# Nanobody mutants against an acyl carrier protein

The target was an acyl carrier protein from Actinomycetes: MSTDVATAAETVRRIWTEVLGDAPGNGAGATFFESGGESITATRLVIRIEEELGAEIEVGDIFEEDPTLESLVRLVGARSGGSEVTP

The starting nanobody, numbered sequentially along its chain, was: EVQLVESGGGLVQPGGSLRLSCAASGRTDLIDYMGWFRQAPGQEREFVALISLRGGYTDYSDSAKGRFTISRDNAKNTVYLQMNSLKPEDTGVYFCAAFVSVEGGQLYWGQGTQVTVSS

This is the structural model for those sequences.
């Protein structure tokens, strides 16, 4: 198990909570839009994720996927860990 | 502590072009990203474009891709939105936004500039 994965998940959860504000945590199964997300909060998520984790998530990814927190964690992991490990 | 002033809006025919500007003042050294959102009457603000001021990152909504280009002039603390091939559905008030990444993050808005695409 990589500590980078656990740290990324913790970071994404914190960012989600800070950005979506009024519905932290109780939306564990709720999607972005169900948690009150919209264009502004999607942009804040993307910015924070790019800054703190280097993962290039686009606003369009958020709108198309309408992720839950857990699926966002997976998406971020996929974008940040793609070719990190070479032979 | 950040102020934003948009300009460049107006009335244009379908297929036309406009260039919006957003000049930032105040603590501009704290701004990490700037972007554009738009709002049609009765609608929520919709993301249009985002640019980092310190890196090479840009992002566009699906409706903007291929038609709009966001750019920056850091010496003037200004971002631009070049809007080409305008359509009636692009009509709305265009707001500039600045994102400051100081602890907790801060979002600043301009007052908006009207874009009307109509015959």
């Amino acid at each position: 198990m990589s500590t980078d994965v656990a740290t990324a998940a913790e970071t994404v959860r914190r960012i989600w909570t800070e950005v979506l504000g009024d519905a932290p945590g109780n939306g564990a199964g709720a999607t972005f839009f169900e948690s009150g997300g919209e264009s502004i909060t999607a942009t804040r998520l993307v910015i924070r994720i790019e800054e703190e984790l280097g993962a290039e998530i686009e606003v369009g990814d958020i709108f198309e996927e309408d992720p839950t927190l857990e699926s966002l964690v997976r998406l971020v992991g996929a974008r940040s860990g793609g070719s990190e490990v070479t032979p | 502590e950040v102020q934003l002033v948009e300009s460049g809006g107006g009335l244009v025919q379908p297929g036309g072009s406009l260039r919006l500007s957003c000049a930032a003042s105040g603590r501009t050294d704290l701004i990490d990203y700037m972007g554009w959102f738009r709002q049609a009457p009765g609608q929520e603000r919709e993301f249009v474009a985002l640019i980092s001021l310190r890196g090479g990152y840009t992002d566009y909504s699906d409706s903007a891709k291929g038609r709009f280009t966001i750019s920056r002039d850091n010496a003037k603390n200004t971002v631009y939105l070049q809007m080409n091939s305008l359509k009636p559905e692009d009509t709305g008030v265009y707001f500039c936004a600045a994102f400051v990444s100081v602890e907790g993050g801060q979002l600043y808005w301009g007052q908006g500039t009207q874009v009307t695409v109509s015959s």

All structures and outcomes here were computed, by predicting each complex and scoring its interface, and none was measured.

## CDR1 and CDR2

The first mutant, L50V/D59R, ranked far worse than the starting design. In CDR2, Leu50 had rested on the target's Thr43 and Ile47, while Asp59 lay against its Glu58 and hydrogen-bonded to its Val59 backbone. Arginine might seem a better neighbour for a glutamate, but the mutant could not be placed reliably, leaving the cause unclear.

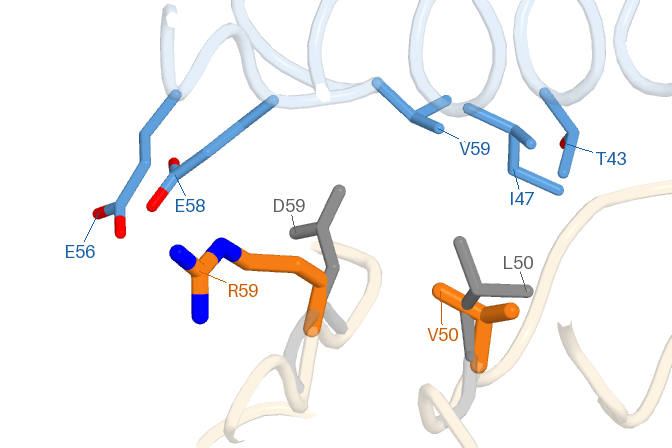
L50V/D59R is overlaid on the earlier pose, with old side chains gray, new ones orange, and target residues, including Thr43, Ile47, Glu58 and Val59, blue. Each close-up shows one of several predicted models, with close polar atoms joined by dashes; the text counts only contacts that most of the models share.

With Y33D/Y57H, the modelled interface deteriorated sharply. CDR1's Tyr33 had covered the target's Ile47 and Glu51 and hydrogen-bonded to its Glu50; CDR2's Tyr57 had met the target's Val46 and Ile57 backbone. No trustworthy pose emerged, and an aspartate beside those glutamates was plausibly repelled.

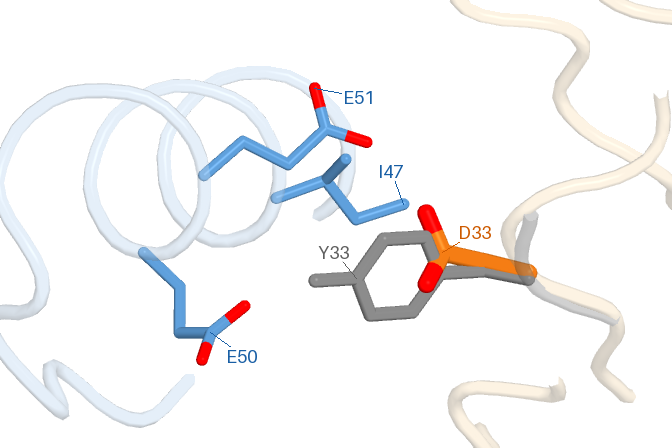
Y33D is overlaid on the earlier pose beside the target's Ile47, Glu50 and Glu51.

## CDR3 beside the target's Arg44

G105R/L107I was expected to be a much weaker binder. Both original CDR3 residues had only grazed the target's Arg44, with Leu107 also brushing its Ile40. The mutant's placement was uncertain, though bringing one arginine up to another may have hurt.

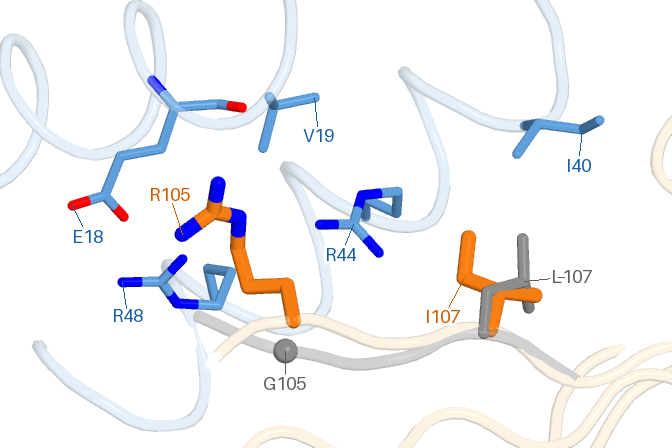
G105R/L107I is overlaid on the earlier pose near the target's Ile40, Arg44 and Arg48.

S101L/G105L ranked better and became the best design so far. Leu101 lay against the target's Glu51, giving up the serine's hydrogen bond, and the binder's Tyr33 switched its own bond from Glu50 to that glutamate. Where glycine had offered almost nothing, Leu105 nestled against the target's Arg44, Ile47 and Arg48, with a backbone hydrogen bond to Arg44. Arginine and glutamate have hydrocarbon stems, and covering these probably helped, although the leucines were not tested separately.

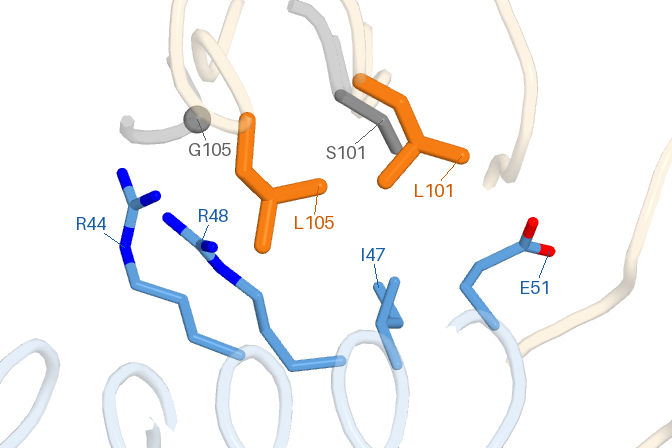
S101L/G105L is shown with the target's Arg44, Ile47, Arg48 and Glu51.

## CDR2 and the target's acidic loop

D32N/Y57R was superior by the score and was carried forward as the best design so far. Tyr57 had bonded to the target's Ile57 backbone; Arg57 instead formed a salt bridge with the target's Glu50 and leaned on its Glu56. The binder's Tyr33 also regained its bond to Glu50. A positive charge suits this acidic patch, but removing the binder's Asp32 charge may have contributed too, even though neither it nor Asn32 made a lasting contact.

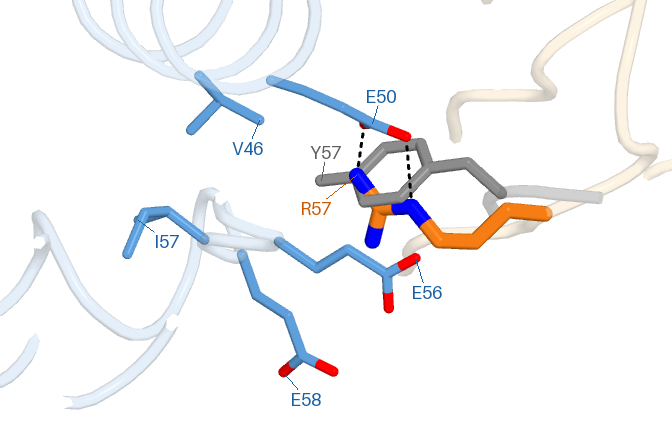
Y57R is shown among the target's Glu50, Glu56, Ile57 and Glu58.

R57Q/L105M ranked far below the best design so far. Glutamine could not reproduce the salt bridge to the target's Glu50, and flexible methionine replaced the leucine seated on its Arg44, Ile47 and Arg48. Without a dependable pose, the two effects could not be separated.

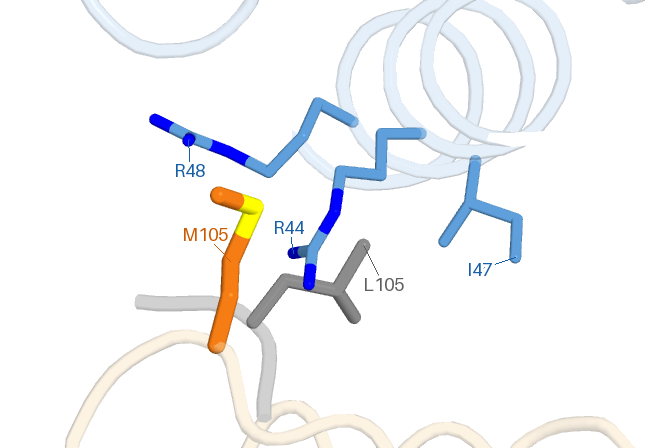
L105M is overlaid on the earlier pose by the target's Arg44, Ile47 and Arg48.

The modelled interface also deteriorated greatly with L50N/D59V, and the binder shifted. Asn50 hydrogen-bonded to the target's Thr43 in place of leucine's packing on Thr43 and Ile47. Val59 touched the target's Val59 and Phe63 but lacked the aspartate's backbone bond. The binder's Tyr33 slid away from the target's Glu50 and Glu51, and the new contacts apparently did not make up for these losses.

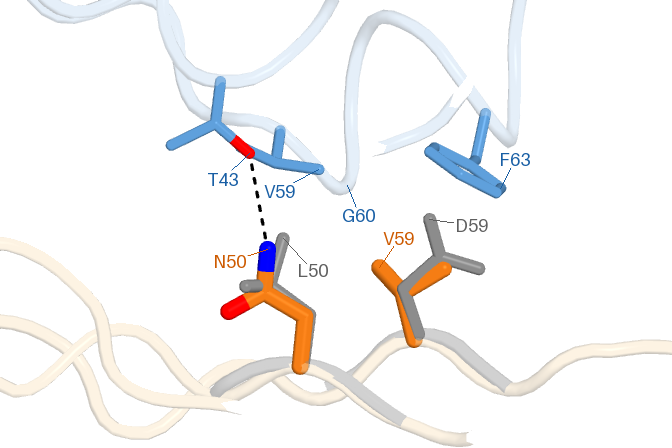
L50N/D59V is shown near the target's Thr43, Val59 and Phe63, with the old binder overlaid on the new pose.

L50F/D59T was far inferior by the score. Phe50 spread beyond the leucine's footprint onto the target's Val46 and Val59, and the binder's Arg57 gained a salt bridge to the target's Glu58. Thr59 stayed against Glu58 but lost the bond to the target's backbone. The contacts did not readily explain so large a fall.

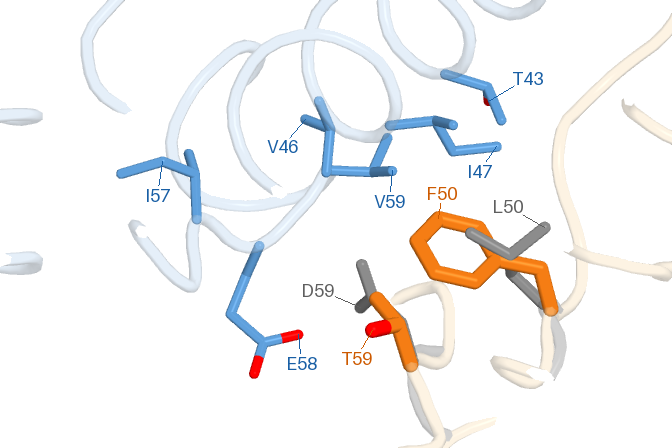
L50F/D59T is shown with the target's Thr43, Val46, Ile47, Glu58 and Val59.

D59I/L105Y ranked about level with the best design so far and was not kept. Ile59 lost the backbone bond but removed the like charge beside the target's Glu58, which paired with the binder's Arg57. Tyr105 kept its backbone bond to the target's Arg44 and its contact with Arg48, and reached Glu52 with a hydrogen bond, but no longer covered Arg44 or Ile47. Gains and losses may have cancelled; Asp59, at least, was not indispensable.

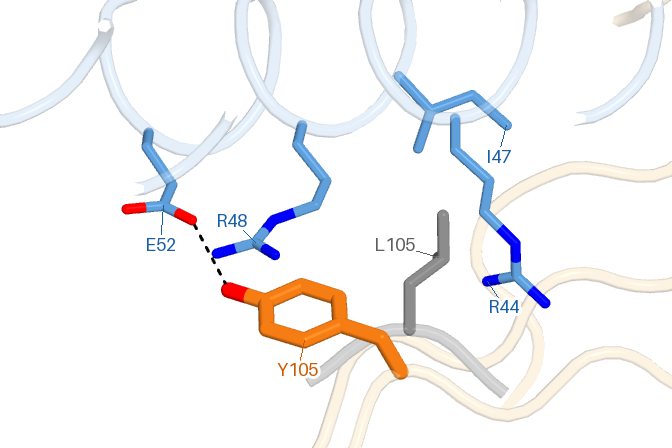
L105Y is shown beside the target's Arg44, Ile47, Arg48 and Glu52.

## Around the target's Ile47

Y33I/L105F was expected to be a far weaker binder, and its position on the target was poorly defined. Isoleucine could not supply Tyr33's hydrogen bonds to the target's Glu50 and Glu51. Phenylalanine displaced the leucine on its Arg44, Ile47 and Arg48, but since tyrosine had been tolerated there, position 33 seemed the likelier cause.

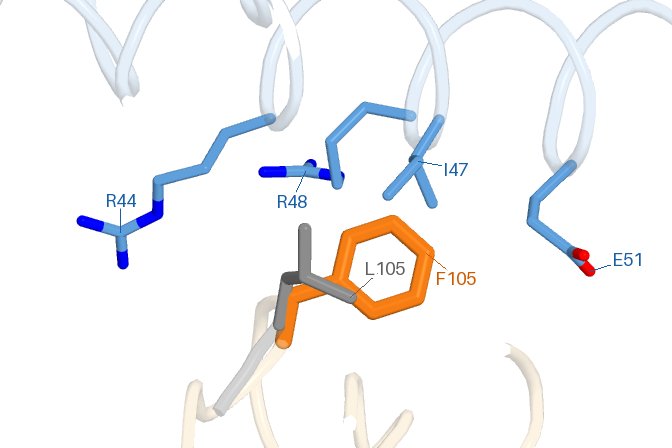
L105F is shown with the target's Arg44, Ile47, Arg48 and Glu51.

R57Y/L107Y ranked worse. Tyr57 lay across the target's Val46, Glu50 and Glu56 and bonded to its Ile57 backbone, but the salt bridge was gone. Tyr107 added the target's Ile40 to the leucine's contact with Arg44, while the binder's Leu105 lost its backbone bond. Extra packing seemed a poor exchange for those polar interactions.

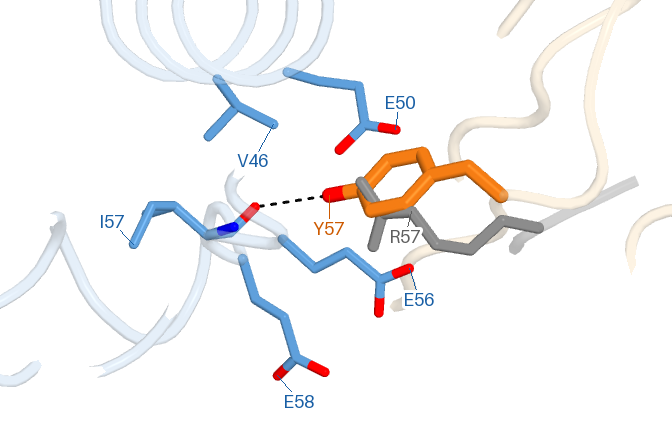
R57Y is shown against the target's Val46, Glu50, Glu56 and Ile57.

For R57T/L105S, the modelled interface deteriorated severely and the pose moved. Thr57 made no persistent contact where arginine had reached the target's Glu50 and Glu56. Ser105 hydrogen-bonded to the target's Arg44 but lacked the leucine's packing. Both side chains were probably too short to do their predecessors' jobs.

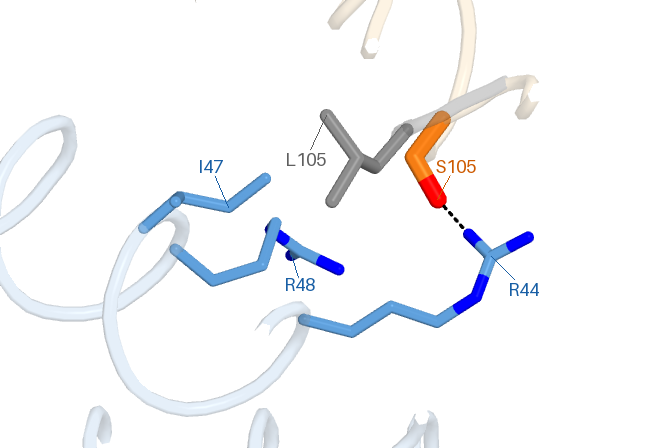
L105S is shown near the target's Arg44, Ile47 and Arg48.

Y33N/F99W was inferior by the score. Asn33 still touched the target's Ile47 but lost tyrosine's bonds to Glu50 and Glu51, the latter pairing with the binder's Arg54 instead. In CDR3, Trp99 kept phenylalanine's contacts with the target's Thr43 and Ile47 and extended to Arg44, from which the binder's Leu107 withdrew. The bigger ring may simply have taken over its neighbour's contact.

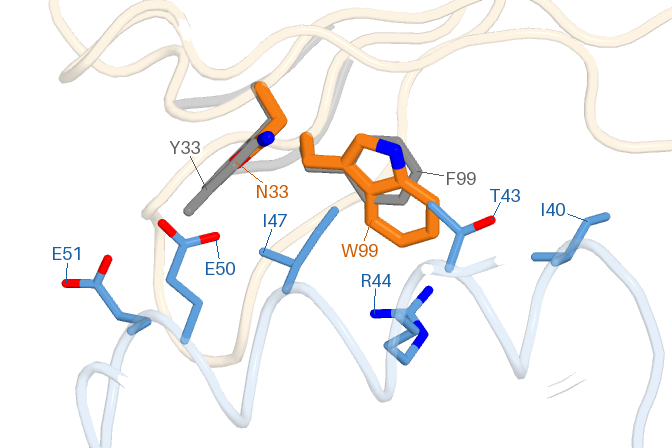
Y33N/F99W is shown with the target's Thr43, Arg44, Ile47, Glu50 and Glu51.

Y33R/D59I was expected to be a weaker binder. Arg33 stayed on the target's Ile47 and formed a salt bridge with its Glu50, but abandoned Glu51. Ile59 only skimmed the target's Glu58 and Gly60, without the aspartate's backbone bond. The pose shifted, drawing the binder's framework Phe37 off the target's Ser39 and Thr43, so the charge pairing may have come at the expense of overall fit.

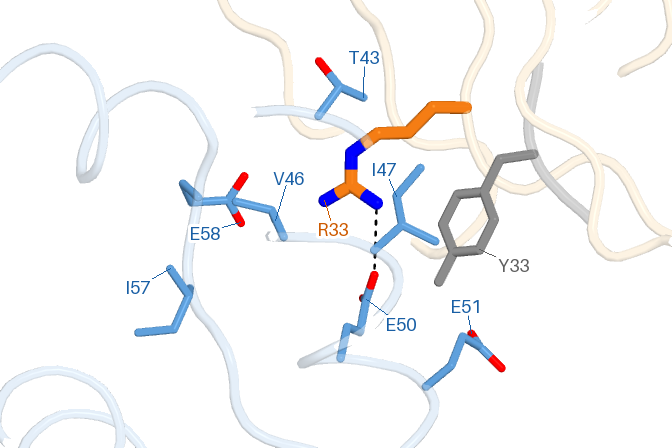
Y33R is shown near the target's Ile47, Glu50 and Glu51.

D59R/F99K ranked far worse and yielded no convincing complex. Lysine put a charge where Phe99 had covered the target's Thr43 and hydrophobic Ile47, a likely penalty. Arginine again replaced the aspartate bonded to the target's Val59 backbone, and may have shared the blame.

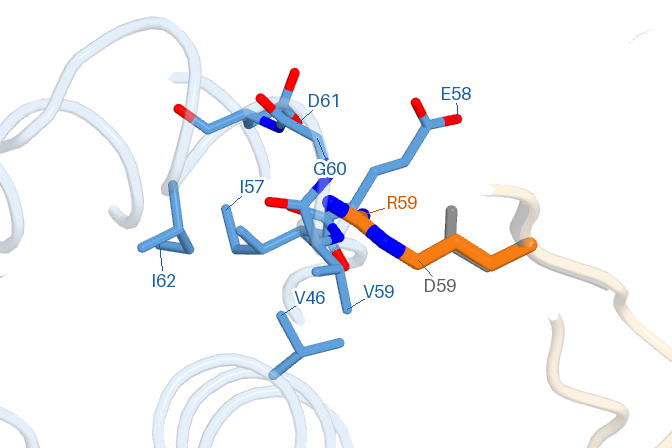
D59R is overlaid on the earlier pose beside the target's Glu58, Val59 and Gly60.

## Facing the target's Glu50, Glu51 and Glu56

With Y33W/G56T, the modelled interface improved, making this mutant the best design so far. Trp33 kept tyrosine's contact with the target's Ile47 and hydrogen bond to Glu51, and now lay against Glu50 instead of bonding to it. The binder's Arg57 gained a salt bridge to the target's Glu56. Indole offers a broad face and a hydrogen-bond donor, which plausibly suited this mixed surface. Thr56, like the glycine before it, had no regular contact, though it may have influenced CDR2's shape.

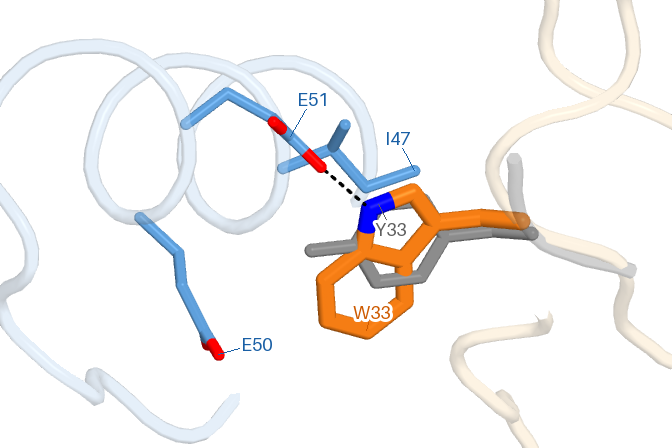
Y33W is shown against the target's Ile47, Glu50 and Glu51.

R57E/F99L was far inferior by the score, with no credible pose. Glutamate reversed the charge that had paired with the target's Glu50 and Glu56, probably creating repulsion, while leucine offered less surface than phenylalanine to its Thr43 and Ile47.

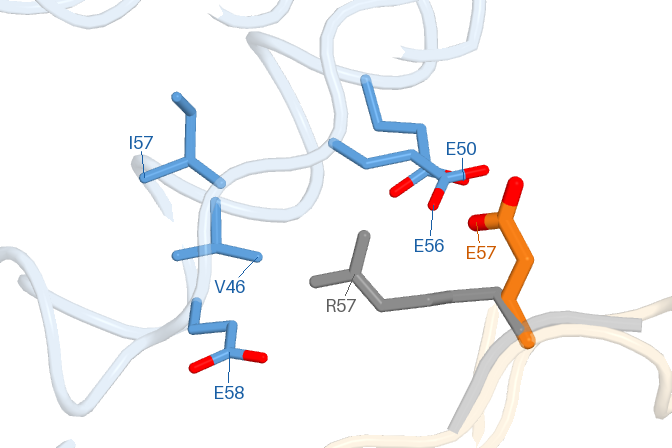
R57E is overlaid on the earlier pose among the target's Glu50, Glu56 and Glu58.

R57Y/L101I ranked worse than the best design so far. Ile101 sat on the target's Glu51 much as leucine had. Tyr57 retained the bond to the target's Ile57 backbone and touched its Val46, but gave up the salt bridges to Glu50 and Glu56, the more likely reason for the decline.

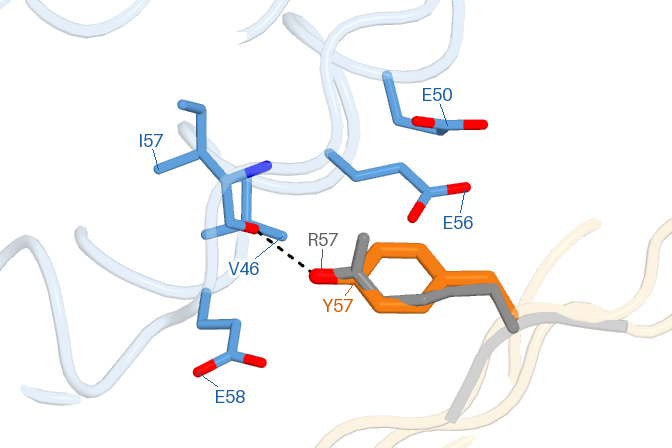
R57Y is shown with the target's Val46, Glu50, Glu56 and Ile57.

## The whole interface

The best design overall carried D32N/Y33W/G56T/Y57R/S101L/G105L. It ranked far better than the start and had a confidently predicted interface.

Its sequence was: EVQLVESGGGLVQPGGSLRLSCAASGRTDLINWMGWFRQAPGQEREFVALISLRGTRTDYSDSAKGRFTISRDNAKNTVYLQMNSLKPEDTGVYFCAAFVLVEGLQLYWGQGTQVTVSS

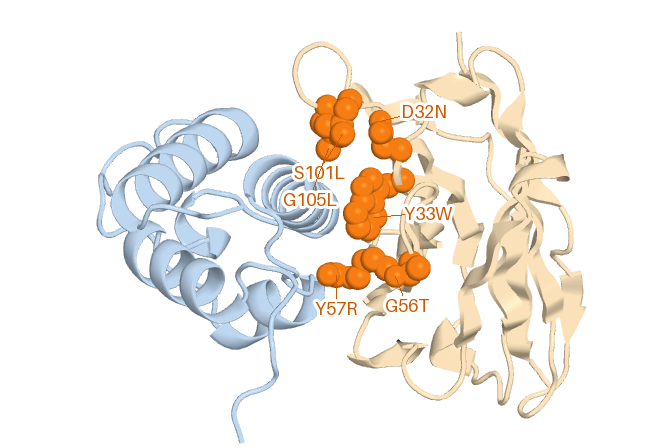
The final complex is shown with the target pale blue, the binder pale orange, and side chains that differ from the start as orange spheres.

The predictions favored a nonpolar cover for the target's helix around Ile40, Thr43 and Ile47, supplied by the binder's Leu50 and Phe99 and its framework Phe37 and Trp109, with framework Phe47 on the target's Val59. In CDR3, they favored leucines at 101 and 105 against the target's Glu51, Arg44 and Arg48, although tyrosine at 105 was tolerated. At the acidic edge, they favored an aromatic hydrogen-bond donor at binder position 33, with tryptophan in the best design, and arginine at 57 to reach the target's Glu50 and Glu56.

Mutants with acidic residues at binder positions 33 or 57, arginine at 59 or 105, or any tested replacement of Leu50 or Phe99 fared poorly. Asp59, despite its like-charged neighbour, was never improved upon. Because mutations always came in pairs, these preferences remain inferences, but they suggest avoiding charges placed without regard to fit, and extra bulk gained at the cost of existing hydrogen bonds and salt bridges.